The site on this DUF4248 domain-containing protein, from a Bacteroidales bacterium, posed a problem of mixed chemistry. Its helices and C-terminal tail set acids and lysines among aromatic and aliphatic side chains, so an antibody Fv had to cover nonpolar surface without stranding the charges beside it.

Target: MVKKGKLLPSALNLSYVWLLFLKKSMEKKFETRTFGFGELAQLYFPHVTKSSASRMFGIWINSSSELTKKLTKLDWKKRQRYFTPKQVKTLIGHFDPPY

Starting binder: VH: QVQLQQSDAELVKPGASVKISCKASGYNFLFYNMHWAKQKPEQGLEWIGYIDPINGIIKYNEKFKGKATLTADKSSSTAYMQLNSLTSEDSAVYFCKRGIYHHWGQGTTLTVSS VL: DIQMTQSPASLSVSVGETVTITCRASENILFLLAWYQQKQGKSPQLLVYAEDLLADGVPSRFSGSGSGTQYSLKINSLQSEDFGSYYCQHGFSPPFTFGGGTRLEIK

Structure prediction before any mutation:
């Protein structure tokens, strides 16, 4: 990556970073790992502050009754700051990965 | 409730182009990519590509580059797929889909015949 | 590109039987695998996504399992409405390819 003055297509960079994250983070440890709300939000909204990403991600999640219903069946609470592996699977299976 | 309403079946001649529409309702159009898939009679499904309606970024299956052109109109919550230089191999049912897995349109049958 | 190998291509079975359909991916797709049912002349309908999560309204006699490159859809106590075609699809990276399908017919 060249330093300043060069614009990179966000989708191309995010796809590569996302795939790398999935392969490294999810290999043998996914079933035992919790994910921070902000951690996941920044994968989907990487070009804003963590606070802004968390706000946008919250709006995304709460805009879908089908998604919130599924998360509630997995003991999700609306103010929850961490996700269980099953809740992460539900989110990743609901939204497209950030390519 | 999420609905994806596709345009009517098309009967066209080889060499022509068609534009299939997919009107979305019941959700925020900008929150999900619109995907497209092809199904020939008695055959499997093929993923064509998706468009991100926020920024217009498209990802194509390499097989369909040059054949398909994806667009989206935010103001009407409608996605479009144009198919060019039609041949009999393009005769199929085409589906739009919200995201990779969830919610399919009803399908649009394209028949290319001389 | 990730290839999805689905088997069997067809099955002839009776109501009340239990069946298993499998998909093998050419690379590790983690858990990013879905199953669809398609009735003749209709759109595919999501049954299972993310390996083992049932879609809304899908009966509990359907279940998904697997990991890595190997995935299965199991249908317990087949009902008459379960006959049709079944497809898998991975969601790991573009292109999001489908399996070749399984036609499930009444014996």
């Amino acid at each position: 990556m060249v330093k300043k003055g060069k614009l990179l297509p966000s989708a191309l960079n995010l796809s590569y970073v996302w795939l790398l994250f999935l392969k490294k983070s999810m290999e043998k440890k996914f079933e035992t790992r919790t994910f921070g709300f902000g951690e996941l939000a920044q994968l989907y909204f990487p070009h804003v502050t963590k606070s802004s990403a968390s706000r946008m991600f919250g709006i995304w999640i709460n805009s879908s009754s089908e998604l919130t219903k599924k998360l509630t069946k997995l003991d999700w609470k609306k103010r929850q700051r961490y996700f269980t592996p099953k809740q992460v699977k539900t989110l990743i299976g609901h939204f497209d990965p950030p390519y | 409730q999420v609905q994806l309403q596709q345009s009517d079946a098309e009967l066209v001649k080889p060499g022509a182009s068609v534009k299939i529409s997919c009107k979305a309702s019941g959700y925020n159009f900008l929150f999900y990519n619109m995907h497209w898939a092809k199904q020939k009679p008695e055959q499997g499904l093929e993923w064509i590509g998706y468009i991100d309606p926020i920024n217009g970024i498209i990802k194509y299956n390499e097989k369909f580059k040059g054949k398909a052109t994806l667009t989206a109109d935010k103001s009407s919550s409608t996605a479009y797929m144009q198919l060019n230089s039609l041949t009999s191999e393009d005769s199929a049912v085409y589906f739009c889909k919200r995201g990779i897995y969830h919610h399919w349109g009803q399908g649009t049958t394209l028949t290319v015949s001389s | 590109d990730i290839q999805m190998t689905q088997s069997p291509a067809s099955l002839s079975v009776s109501v009340g039987e239990t069946v298993t359909i499998t998909c093998r991916a050419s690379e590790n797709i983690l858990f990013l695998l879905a199953w669809y049912q398609q009735k003749q002349g209709k759109s595919p309908q999501l049954l299972v996504y993310a390996e083992d999560l049932l879609a809304d309204g899908v009966p509990s006699r359907f279940s998904g399992s697997g990991s890595g490159t190997q995935y299965s859809l199991k249908i317990n106590s087949l009902q008459s409405e379960d006959f049709g075609s079944y497809y898998c699809q991975h969601g790991f990276s573009p292109p999001f390819t489908f399996g070749g399908g399984t036609r499930l017919e009444i014996k």

All structures and binding effects described here were computed, not measured. Binder residues are marked VH or VL and numbered sequentially along each chain; unmarked residues belong to the target. Each trial modified the best design so far, called the parent.

## Trial 1: VL 53

VL Leu53→Met replaced a CDR-L2 residue that lay against Lys89 and Thr90. The variant was a stronger predicted binder and became the parent. Methionine touched Lys86 and Lys89, its flexible chain perhaps suiting their aliphatic stems. Distant hydrogen bonds to Ser10 also appeared while one to Lys70 vanished, so the gain may not have been local.

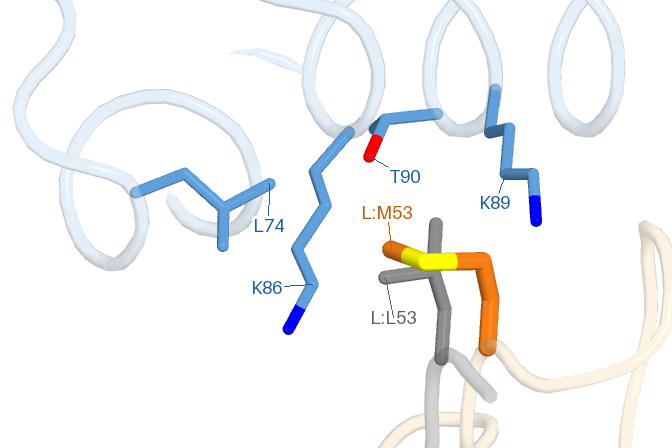
VL Leu53→Met near Lys86, Lys89 and Thr90, with the old side chain gray, the new one orange and target residues blue. Dashes in these pictures mark polar contacts in a single prediction; the description keeps to bonds found in a majority of the models.

## Trial 2: Three phenylalanines

VH Phe31→Glu, VL Phe31→Gly and VL Phe96→Ile removed rings that had met, respectively, Trp60 and Ser63, Phe30 and Lys89, and Tyr99. Together they made predicted binding far worse. Glutamate hydrogen-bonded to Ser64 and His94, glycine held no lasting contact, and isoleucine still reached Tyr99. The new polar bonds probably could not repay the lost aromatic packing.

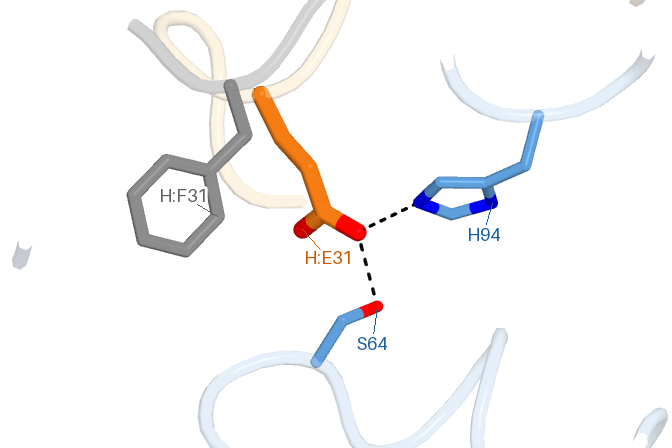
VH Phe31→Glu beside Ser64 and His94, with the parent superimposed on the new pose.

## Trial 3: VL 30, 93 and 96

VL Leu30→Met, VL Ser93→Trp and VL Phe96→Val came next. The leucine had touched Ser25, the serine Leu14 and the Ser10 backbone, and the phenylalanine Tyr99. The modelled interaction was essentially preserved, and the parent was retained. None of the new residues kept a steady contact, which suggested that the old contacts were dispensable.

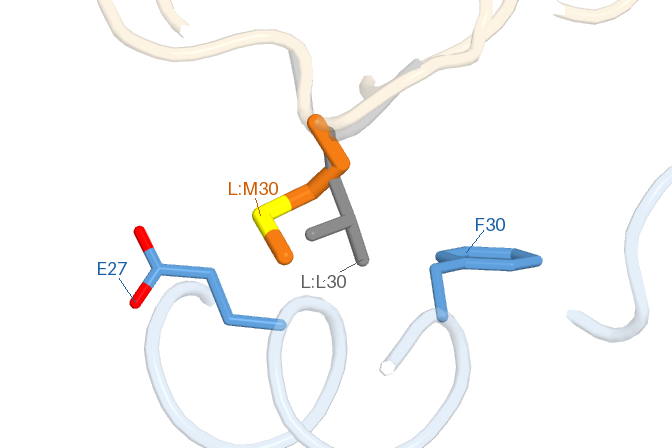
VL Leu30→Met near Glu27 and Phe30, with the parent superimposed on the new pose.

## Trial 4: VH 33

VH Asn33→Arg changed a CDR-H1 hydrogen-bond partner of Asp96. Introducing it left predicted binding about the same, and it was not adopted. Arginine formed a salt bridge with Asp96 and bonded to the Pro97 backbone. The cost of desolvating the charges may have offset these interactions.

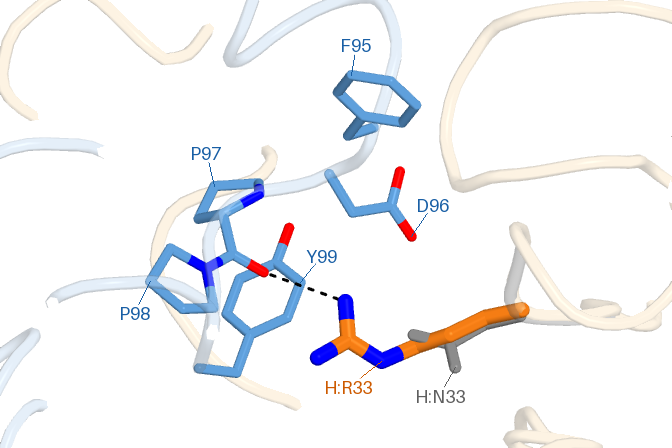
VH Asn33→Arg beside the target's tail, Phe95 to Tyr99.

## Trial 5: VH 103, VL 49 and 93

VH His103→Tyr altered a hydrogen-bond partner of Glu66, VL Tyr49→Phe a framework contact with Thr90 and Gly93, and VL Ser93→Thr the contact with Ser10 and Leu14. The outcome was a predicted loss of binding. The first two positions kept their partners, but the pose shifted and threonine moved to Leu22 and Lys23. The contacts singled out no cause.

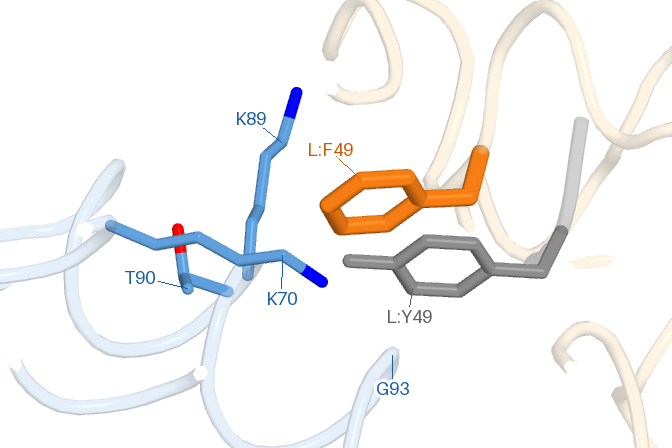
VL Tyr49→Phe among Lys70, Lys89, Thr90 and Gly93.

## Trial 6: VH 31 and 50, VL 92

VH Phe31→Glu, VH Tyr50→Gly and VL Phe92→Lys replaced the rings resting on Trp60 and Ser63, on Tyr99, and on Leu22. This variant was a far weaker predicted binder. In a shifted pose, glutamate again bonded to Ser64 and His94, while glycine and lysine only grazed the target. Giving up three aromatic contacts at once was the likely cost.

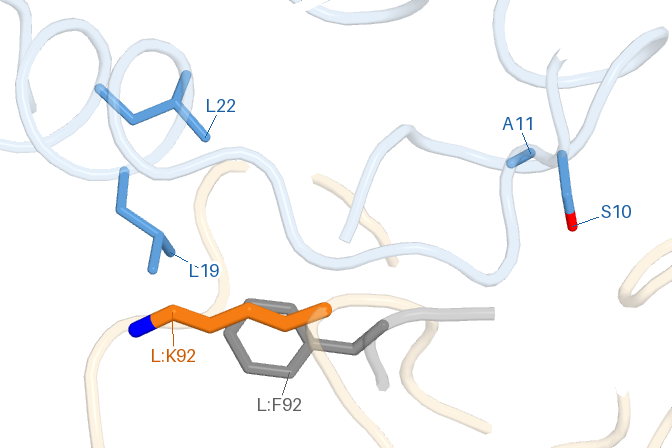
VL Phe92→Lys near Ser10, Ala11, Leu19 and Leu22.

## Trial 7: VL 92

VL Phe92→Asp changed only the CDR-L3 ring on Leu22. It made the design bind far worse in the model. No reliable pose emerged, so the new contacts were unknown. A plausible reading, consistent with the earlier lysine, was that this nonpolar patch tolerated charge poorly.

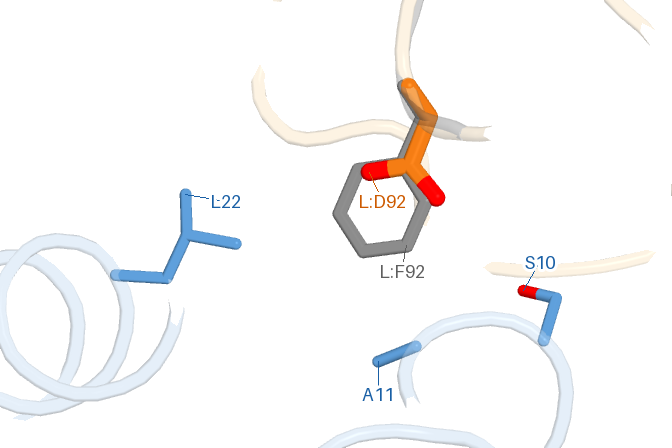
VL Phe92→Asp superimposed on the parent's pose, near Ser10, Ala11 and Leu22.

## Trial 8: VH 31, 33 and 54

VH Phe31→His and VH Asn33→Arg altered the contacts with Trp60 and Ser63 and with Asp96, while VH Ile54→Phe replaced a CDR-H2 residue with no steady partner. The predicted interaction was strengthened, and all three entered the parent.

Histidine both packed against Trp60 and hydrogen-bonded to it, arginine paired with Asp96, and phenylalanine reached Phe45, Met56 and Trp60. Since arginine alone had been neutral, the new nonpolar coverage or the histidine bond probably contributed, though neither was isolated.

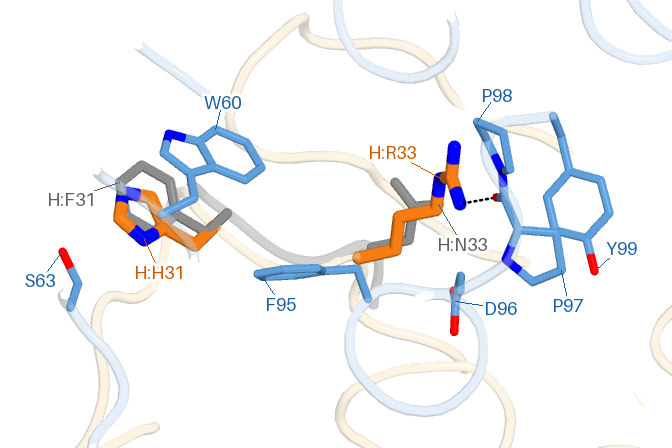
VH Phe31→His and VH Asn33→Arg with Trp60, Ser63 and the tail around Asp96.

## Trial 9: VH 102

VH His102→Ser shortened a CDR-H3 side chain bonded to the Gly93 backbone. Introducing it left computed binding essentially intact, and the parent stood. Serine found no stable partner, and the VH His103 bond to Glu66 also lapsed. Both bonds apparently added little, perhaps because water could replace them.

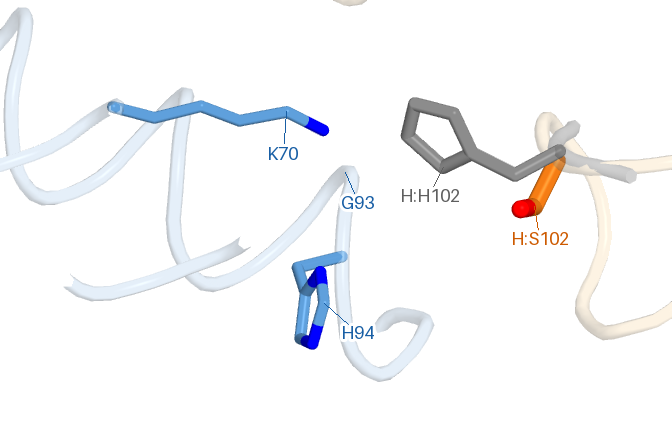
VH His102→Ser near Lys70, Gly93 and His94.

## Trial 10: VH 99, VL 27 and 30

VH Gly99→Glu added a side chain where glycine had just brushed Asp96. It came with VL Glu27→Ala, at a hydrogen bond to Ser10, and VL Leu30→Gly, at a contact with Leu22 and Met26. The outcome was a large predicted loss of binding. The new carboxylate sat close to Asp96, the pose shifted, and both VL positions lost their partners. Charge repulsion was a likely contributor.

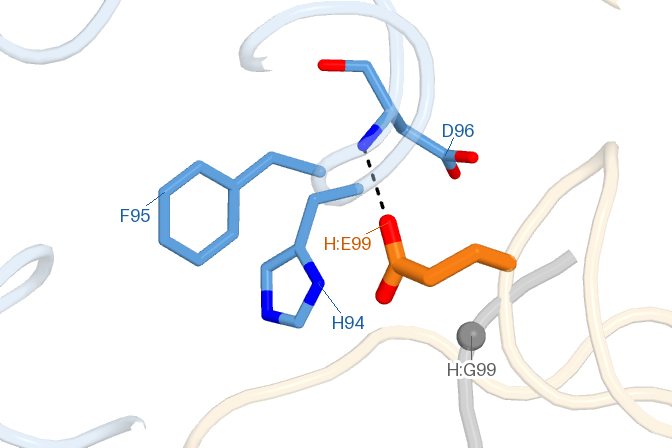
VH Gly99→Glu beside His94, Phe95 and Asp96.

## Trial 11: VH 28, 100 and 101

VH Asn28→Ile changed a residue without a steady contact, VH Ile100→Val one that held Asp96 by packing and a backbone hydrogen bond, and VH Tyr101→Phe a ring over Gly93. The variant was a stronger predicted binder and became the parent. Isoleucine grazed Ser63, the other two kept their contacts, and VL Leu32 gained Pro97. These small differences did not clearly explain the gain.

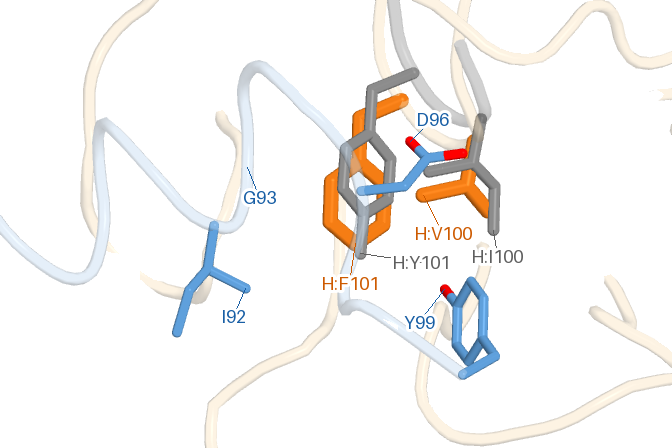
VH Ile100→Val and VH Tyr101→Phe near Ile92, Gly93, Asp96 and Tyr99.

## Trial 12: VH 31, 32 and 101

VH His31→Phe and VH Phe101→Tyr restored starting residues at the contacts with Trp60 and Ser63 and with Gly93, while VH Tyr32→His changed the ring against His94 and Phe95. They made predicted binding worse. Packing at these positions survived, but VH 31 lost its hydrogen bonds and VH 32 now bonded to the His94 backbone. Poorer polar pairing may have been responsible.

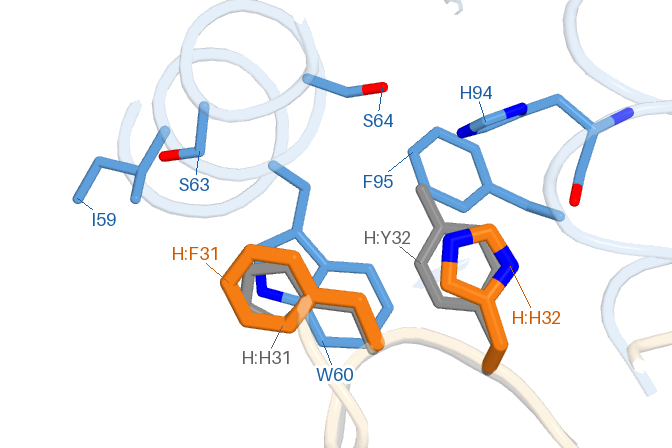
VH Tyr32→His and VH His31→Phe among Trp60, Ser63, His94 and Phe95.

## Trial 13: VH 31 and 100, VL 28

VH His31→Tyr, VH Val100→Lys and VL Asn28→Tyr enlarged the residues touching Trp60 and Ser63, Asp96, and Met26, respectively. The modelled interaction was severely undermined. Lysine bonded to the backbone of Ile92, Gly93 and Phe95, but the pose shifted and VH Phe54 left Phe45 and Trp60. The added bulk may have displaced packing worth more than the new bonds.

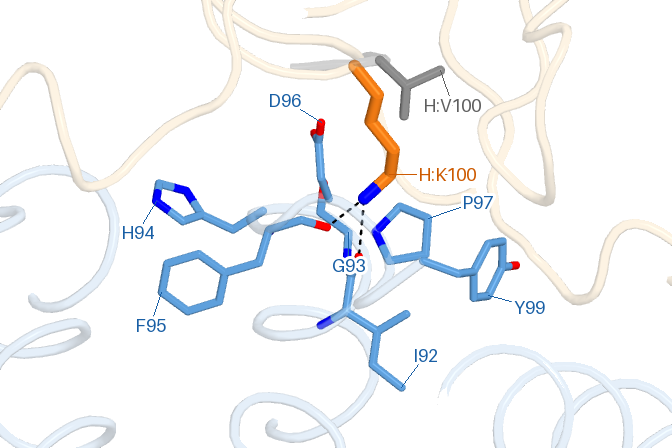
VH Val100→Lys beside Ile92 to Pro97 and Tyr99.

## Trial 14: VL 31

VL Phe31→Tyr added a hydroxyl to the CDR-L1 ring touching Phe30 and Lys89. Introducing it lowered predicted binding. The ring now lay against Met26 and Lys28, suggesting that its former niche could not accommodate the polar group.

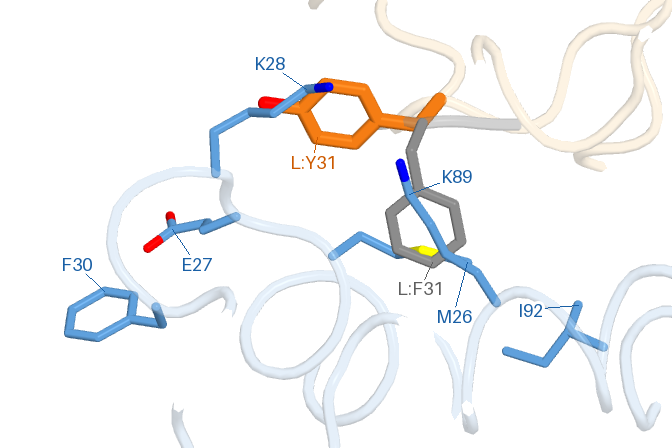
VL Phe31→Tyr among Met26, Lys28, Phe30 and Lys89.

## Trial 15: VL 96

VL Phe96→Arg replaced a CDR-L3 ring resting on Tyr99. The outcome was a predicted loss of binding. Arginine only skimmed Pro97 and Tyr99. Because the valine variant had given up this contact without apparent cost, an unpaired charge seemed a likelier cause than the missing ring.

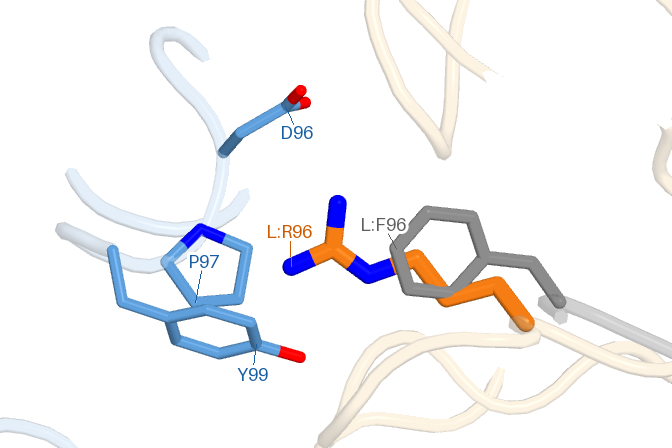
VL Phe96→Arg near Asp96, Pro97 and Tyr99.

## The resulting design

The best design came from trial 11 and was predicted to bind far better than the start. It carried VL Leu53→Met and, in VH, Asn28→Ile, Phe31→His, Asn33→Arg, Ile54→Phe, Ile100→Val and Tyr101→Phe.

Final binder: VH: QVQLQQSDAELVKPGASVKISCKASGYIFLHYRMHWAKQKPEQGLEWIGYIDPFNGIIKYNEKFKGKATLTADKSSSTAYMQLNSLTSEDSAVYFCKRGVFHHWGQGTTLTVSS VL: DIQMTQSPASLSVSVGETVTITCRASENILFLLAWYQQKQGKSPQLLVYAEDMLADGVPSRFSGSGSGTQYSLKINSLQSEDFGSYYCQHGFSPPFTFGGGTRLEIK

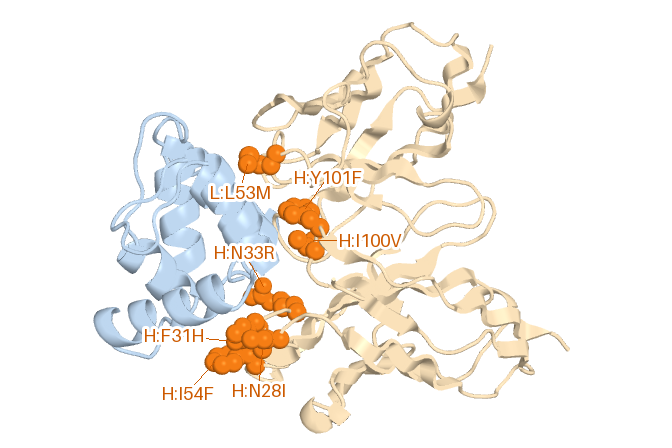
The final complex, with the target pale blue, the binder pale orange and side chains that differ from the start as orange spheres.

The predictions favored a polar center flanked by nonpolar packing. Asp96 was held by VH Arg33, VH His35 and the backbone of a compact VH Val100, although asparagine at VH 33 had served about as well. Around Trp60, the preferred combination was a hydrogen-bonding ring at VH 31 and a hydrophobic ring at VH 54, while VH Tyr32 and VH Phe101 covered Gly93 to Phe95. In VL, the models favored phenylalanine at 31 and 92 and methionine at 53. Salt bridges from VH Arg98 to Glu66, and from VL Glu51 and VL Asp52 to Lys89, persisted but were never tested directly.

Single replacements argued against an acid at VL 92, arginine at VL 96 and a hydroxyl on the VL 31 ring. Combined replacements argued, less certainly, against acids at VH 31 or 99, lysine at VH 100 and removing several aromatic contacts together. Extra hydrogen bonds alone were a poor guide to predicted binding.